Q: The target is an HNH endonuclease, or possibly one domain of it, with this sequence: MKKEDRLKIYRKYDGHCAYCGKSIEYKDMQVDHLVPKNRGCYSRWSDKEGKFVVSHGDDSMENYMPSCRSCNLRKRDMSLEQFRSEITRQAKGLLNGKASFQVKMSLAYGLIEEHFDRQIEFYFEKFK

The binder is a nanobody, which starts as: QVQLQESGGGLVQSGGSLRLSCAASRNIYGLPRRGWYRQAPGNQRELVASITVAERTEYVDSVKGRFTISRDIAENTVYLQMNSLNPEDTAVYYCKGTTTYYGIRYSYWGKGTQVTVSS

With each chain numbered sequentially, not by an antibody scheme, where do they meet?

A: The site spans the target's helical residues Leu7, Tyr10, Arg11 and Tyr26, and loop residues at Asp14 to His16 and Cys20 to Glu25. The binder's CDR1 and CDR3 lie along the Cys20 to Glu25 stretch, CDR2 meets the region around Asp14, and framework Ile73 rests against the helical residues. Every structure and binding effect here is a model's prediction, plausible but not measured.

Q: What does Gly30Leu do in the binder's CDR1?

A: It is predicted to be very damaging. Gly30 only grazes the target's Ser23, Ile24 and Glu25, and with leucine the model finds no reliable binding arrangement. The loop may have no room for a side chain here, or may need a backbone shape that glycine adopts most easily.

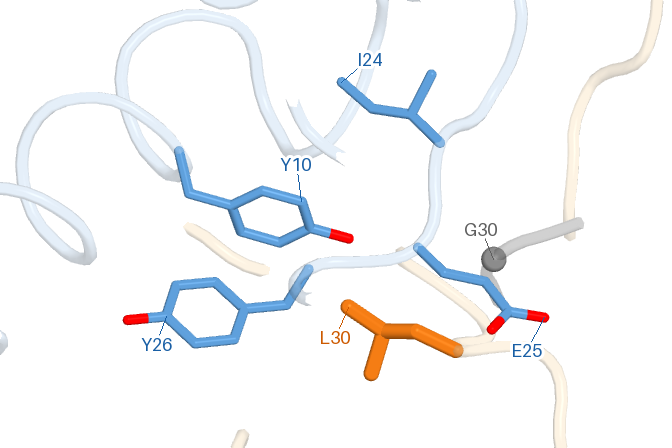
Gly30Leu near the target's Tyr10, Ile24, Glu25 and Tyr26, with the old residue in gray, the new in orange and target residues in blue. In every panel, a dashed line is a polar contact in that particular model; a bond that most other predictions lack is treated as absent in the text.

Q: What about Tyr102Ala, in CDR3?

A: That variant is predicted to bind worse. Tyrosine lies against the target's Cys20 and Lys22, whereas the alanine variant has no dependable placement. A methyl group may be too small to stand in for the ring.

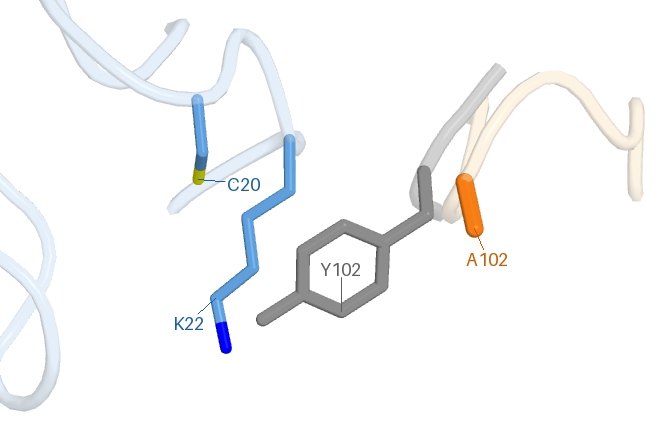
Tyr102Ala laid onto the parent's pose, beside the target's Cys20 and Lys22.

Q: How does Thr100Pro fare in the same loop?

A: Predicted binding is far worse. Thr100 hydrogen-bonds to the target's Ser23, in part backbone to backbone, and the proline variant cannot be positioned with confidence. Proline lacks an amide hydrogen and restricts the backbone, either of which could disrupt this pairing.

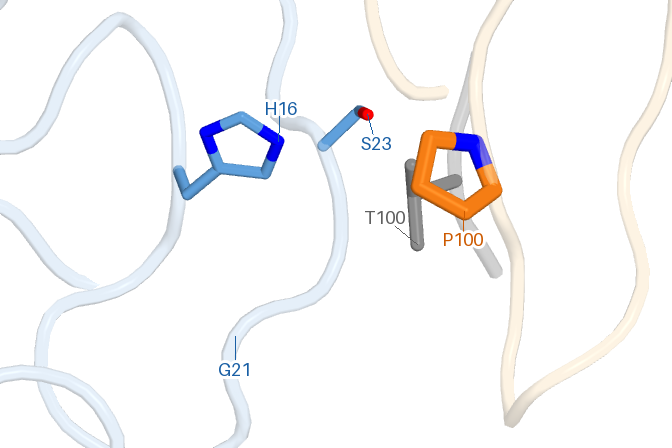
Thr100Pro laid onto the parent's pose, with the target's His16, Gly21 and Ser23.

Q: And Ile28Lys, in CDR1?

A: This replacement is predicted to be advantageous, and the variant becomes the parent sequence. Isoleucine only brushes the target's Glu25, and lysine is similarly distant from Ser23 and Asp28. However, the binder's Arg26 gains a salt bridge with Glu25. The benefit may come from a repositioned loop, or from added positive charge near these acidic residues.

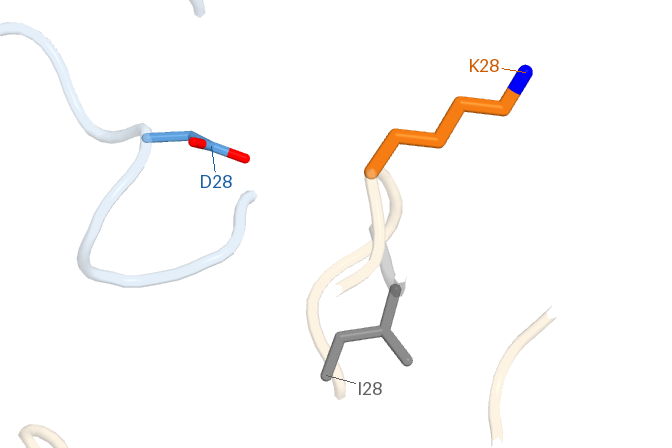
Ile28Lys near the target's Asp28, with the old binder laid onto the new pose.

Q: What happens with Val53Ala in CDR2 plus Thr98Glu in CDR3?

A: The pair is predicted to be tolerated, with no gain, so the parent sequence stays. Valine fits against the target's Tyr10, Arg11, Asp14 and Gly15; alanine touches only Asp14 but keeps the backbone hydrogen bond to it. Position 98 has no stable target contact either way, and the binder's Asn27 loses a hydrogen bond to Glu25. The backbone at 53 may matter more than valine's bulk.

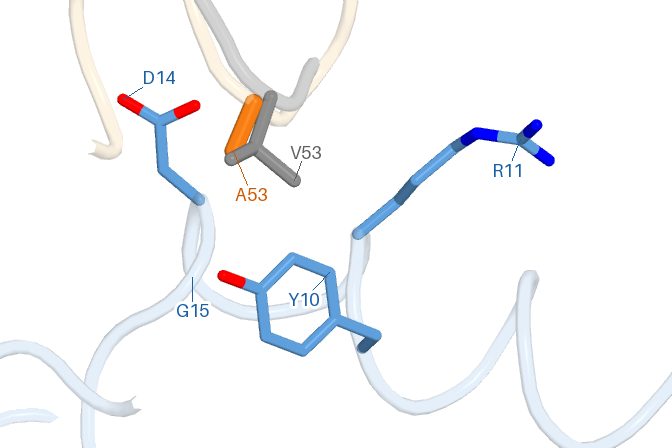
Val53Ala with the target's Tyr10, Arg11, Asp14 and Gly15.

Q: Does Glu58Asn, in CDR2, make a difference?

A: It is predicted to be neutral and is not kept. Neither residue engages the target consistently, which probably makes the charge dispensable. The binder's Tyr101 also loses its contact with the target's Lys22, at no evident cost.

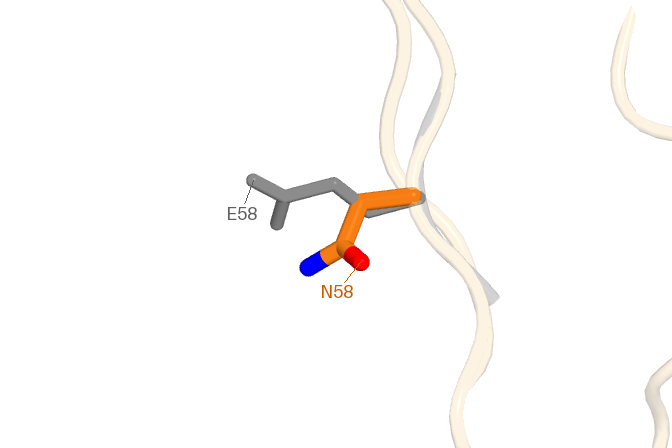
Glu58Asn, with no target residue close enough to draw.

Q: What about Thr98Glu alone?

A: Predicted binding is essentially unchanged, and threonine stays. Neither side chain makes lasting contact with the target, consistent with a position outside the interface.

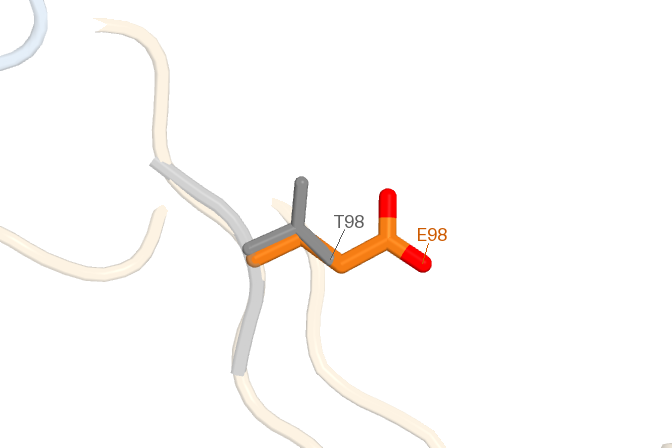
Thr98Glu, with no target residue within drawing range.

Q: How does Tyr102Ile compare with the parent sequence?

A: It is predicted to be tolerated, though it is not adopted. Isoleucine does not maintain tyrosine's contacts with the target's Cys20 and Lys22, and the binder's Asn27 loses its hydrogen bond to Glu25. Lost ring contacts therefore seem insufficient to explain the alanine result. A bulky side chain may instead help support CDR3.

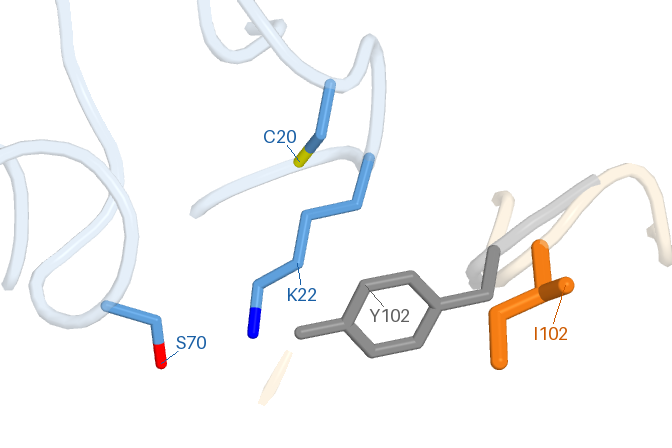
Tyr102Ile with the target's Cys20, Lys22 and Ser70.

Q: What does Gly30Asp do?

A: It is predicted to bind far worse. Glycine's light contact with the target's Ser23 to Glu25 gives way to an uncertain binding arrangement. Repulsion from Glu25 could contribute, but uncharged leucine is also damaging, so crowding or backbone geometry is the likelier shared cause.

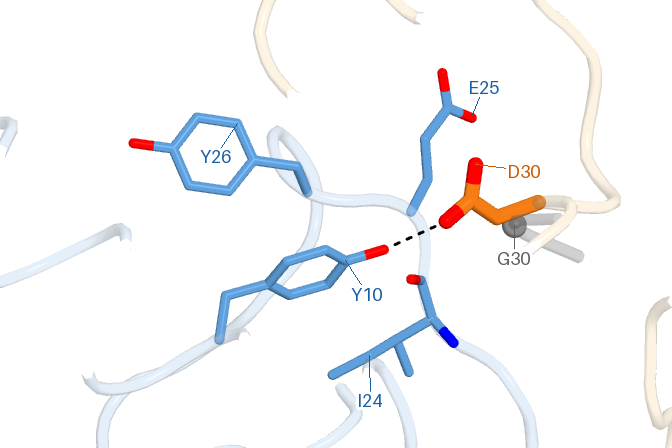
Gly30Asp with the target's Tyr10, Ile24, Glu25 and Tyr26.

Q: And its neighbor, with Tyr29His?

A: The prediction is about level with the parent sequence, which is retained. Both residues use their backbone to hydrogen-bond to the target's Ser23 and the backbone of Ile24, which probably explains why the ring can change. The binder's Asn27 again loses its bond to Glu25.

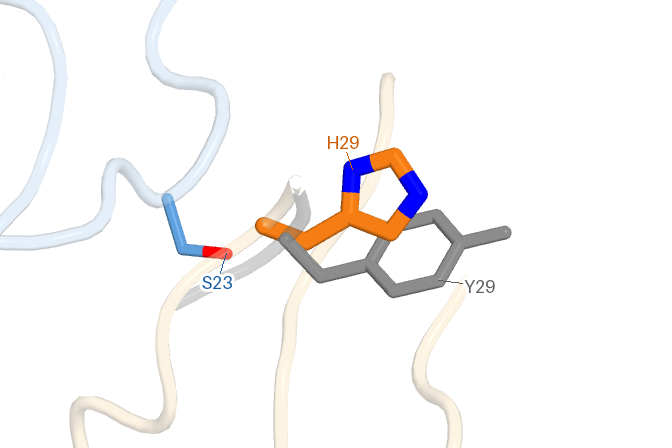
Tyr29His beside the target's Ser23.

Q: What is the effect of Tyr101Trp, in CDR3?

A: The variant is predicted to bind better and becomes the parent sequence. Tyrosine rests against the target's Lys22, while the larger tryptophan only skims it, so the contacts do not explain the gain.

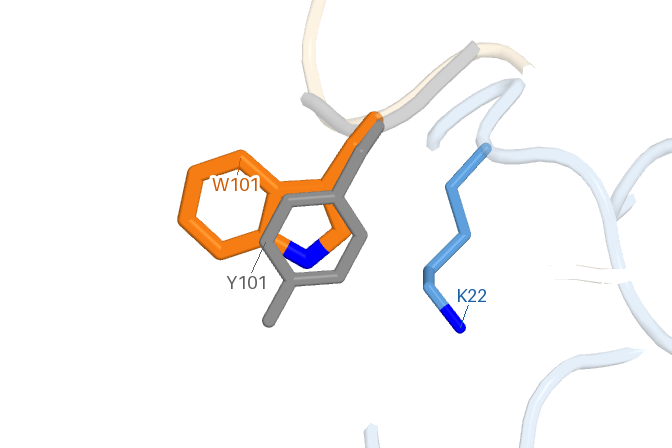
Tyr101Trp beside the target's Lys22.

Q: What about Tyr29Trp together with Tyr102Ser?

A: The combination is predicted to be severely damaging and is dropped. Trp29 keeps the backbone bonds to the target's Ser23 and Ile24 and adds contact with Lys22. Ser102 gives up tyrosine's hold on Cys20 and Lys22, and the binder's framework Asn76 loses its hydrogen bond to Glu25. A small residue at 102 is a plausible cause, given the alanine result, but neither replacement is tested alone.

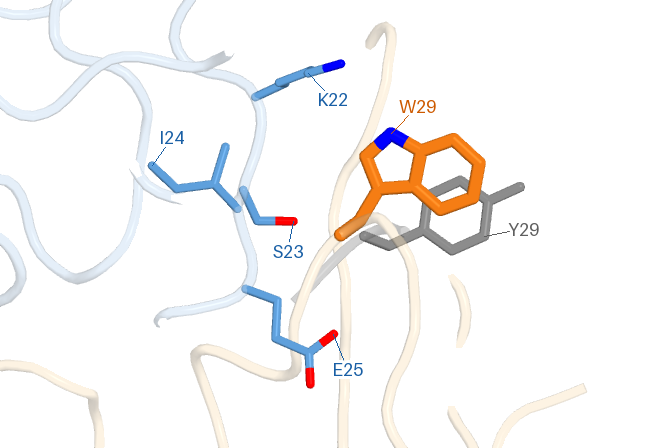
Tyr29Trp with the target's Lys22, Ser23, Ile24 and Glu25.

Q: How does Thr52Ser do in CDR2?

A: It is predicted to be neutral, so threonine remains. Both hydrogen-bond to the target's Asp14, suggesting that the hydroxyl matters more than the methyl group. The binder's Arg56 loses a salt bridge with Asp14 without an apparent penalty.

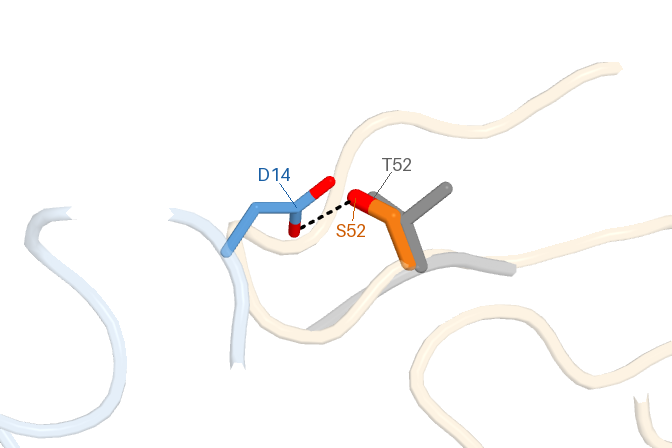
Thr52Ser beside the target's Asp14.

Q: And Ala54Lys in CDR2 with Thr100Asn in CDR3?

A: Together they are predicted to be advantageous, and both enter the parent sequence. Lys54 keeps alanine's contact and backbone bond with the target's Asp14 and also reaches Phe127. Asn100 preserves threonine's bonds to Ser23 and adds contact with His16. The binder loses the salt bridge from Glu55 to Arg11 and the hydrogen bond from Thr99 to Ser23. Broader contact over intact backbone bonds may outweigh those losses, but neither replacement can be credited alone.

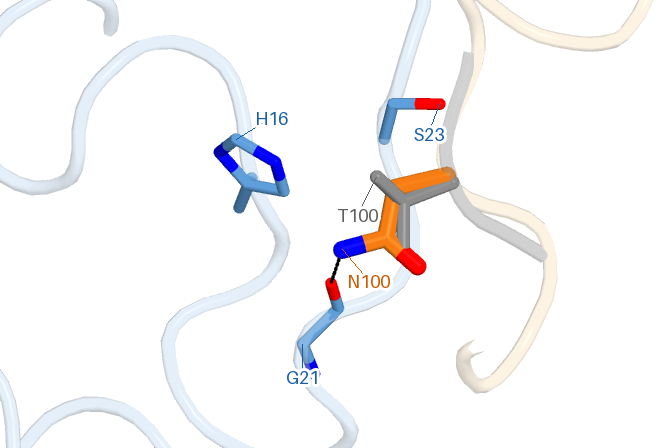
Thr100Asn with the target's His16, Gly21 and Ser23.

Q: What happens with Gly30Ser?

A: Binding is predicted to be much worse, so glycine stays. Serine presses against the target's Ser23, Ile24 and Glu25, which glycine only grazes, and hydrogen-bonds to the backbone of Ile24 and Glu25. The binder's Glu55 and Thr99 also regain their lost bonds. However, its Tyr29 loses the backbone bonds to Ser23 and Ile24, and its Asn27 loses a bond to Glu25. Even a small side chain seems to push CDR1 out of alignment.

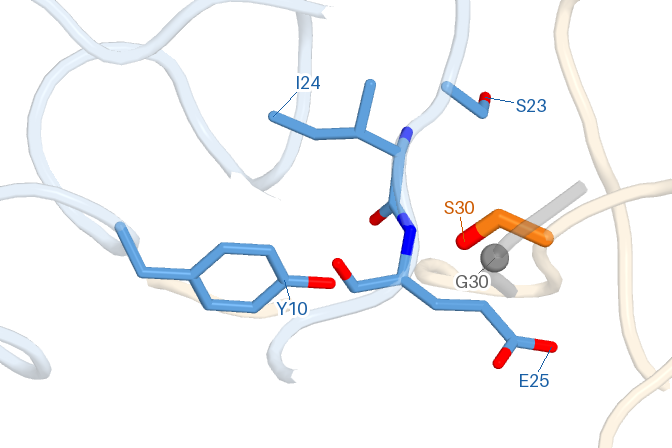
Gly30Ser with the target's Tyr10, Ser23, Ile24 and Glu25.

Q: What does Glu55Gln do in CDR2?

A: It is predicted to be tolerated, without benefit, and is not kept. Glutamate in this parent sequence is only marginally in touch with the target's Arg11, as is glutamine, so removing the charge probably sacrifices little.

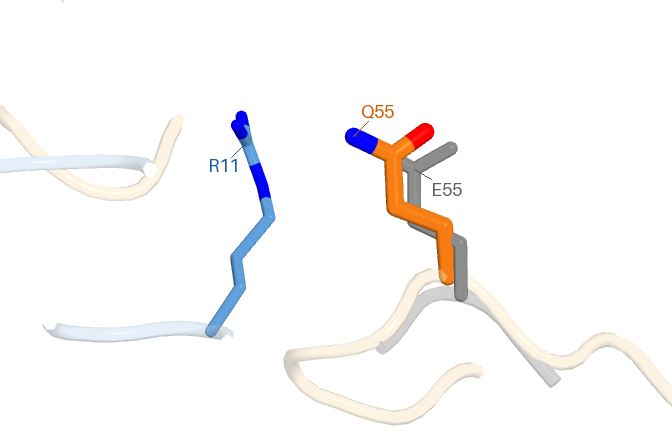
Glu55Gln beside the target's Arg11.

Q: Which design is best overall?

A: The one carrying Ile28Lys, Ala54Lys, Thr100Asn and Tyr101Trp is predicted to bind far better than the start, with a confidently modelled interface. Its sequence is: QVQLQESGGGLVQSGGSLRLSCAASRNKYGLPRRGWYRQAPGNQRELVASITVKERTEYVDSVKGRFTISRDIAENTVYLQMNSLNPEDTAVYYCKGTTNWYGIRYSYWGKGTQVTVSS

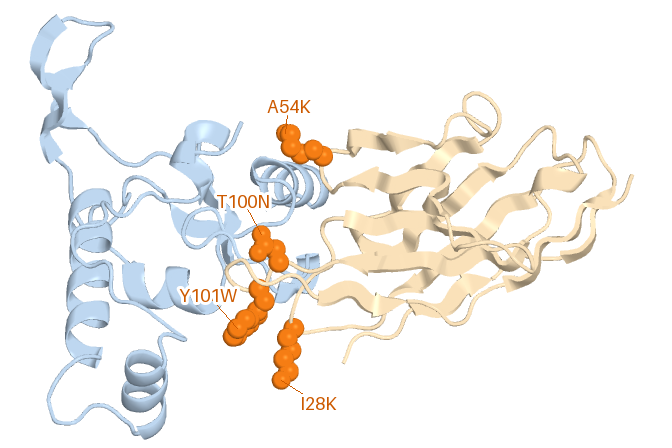
The final complex, with the target in pale blue, the binder in pale orange and side chains that differ from the start as orange spheres.

Q: What does this target want from a binder?

A: The predictions favor backbone pairing with the target's Ser23 and Ile24, supplied by binder positions 100 and 29. Position 29 accepts tyrosine or histidine, position 100 suits threonine or asparagine, and position 30 favors glycine. Nearby, the binder's Arg26 forms salt bridges with the target's Glu25 and Asp28, its Asn27 bonds to Glu25, and lysine is favored at 28.

The target's Asp14 is held by a hydroxyl at binder position 52 and the backbone of 53 and 54, with Lys54 favored in combination with Asn100. The binder's Pro32 covers the target's His16 and Ser23, and its Ile73 offers nonpolar surface to Leu7, Tyr10, Arg11 and Tyr26, though neither is varied. In CDR3, the predictions prefer tryptophan at 101 and a bulky residue at 102.

They argue against a side chain at 30, proline at 100, small residues at 102, and new contacts that come at the expense of the backbone pairing.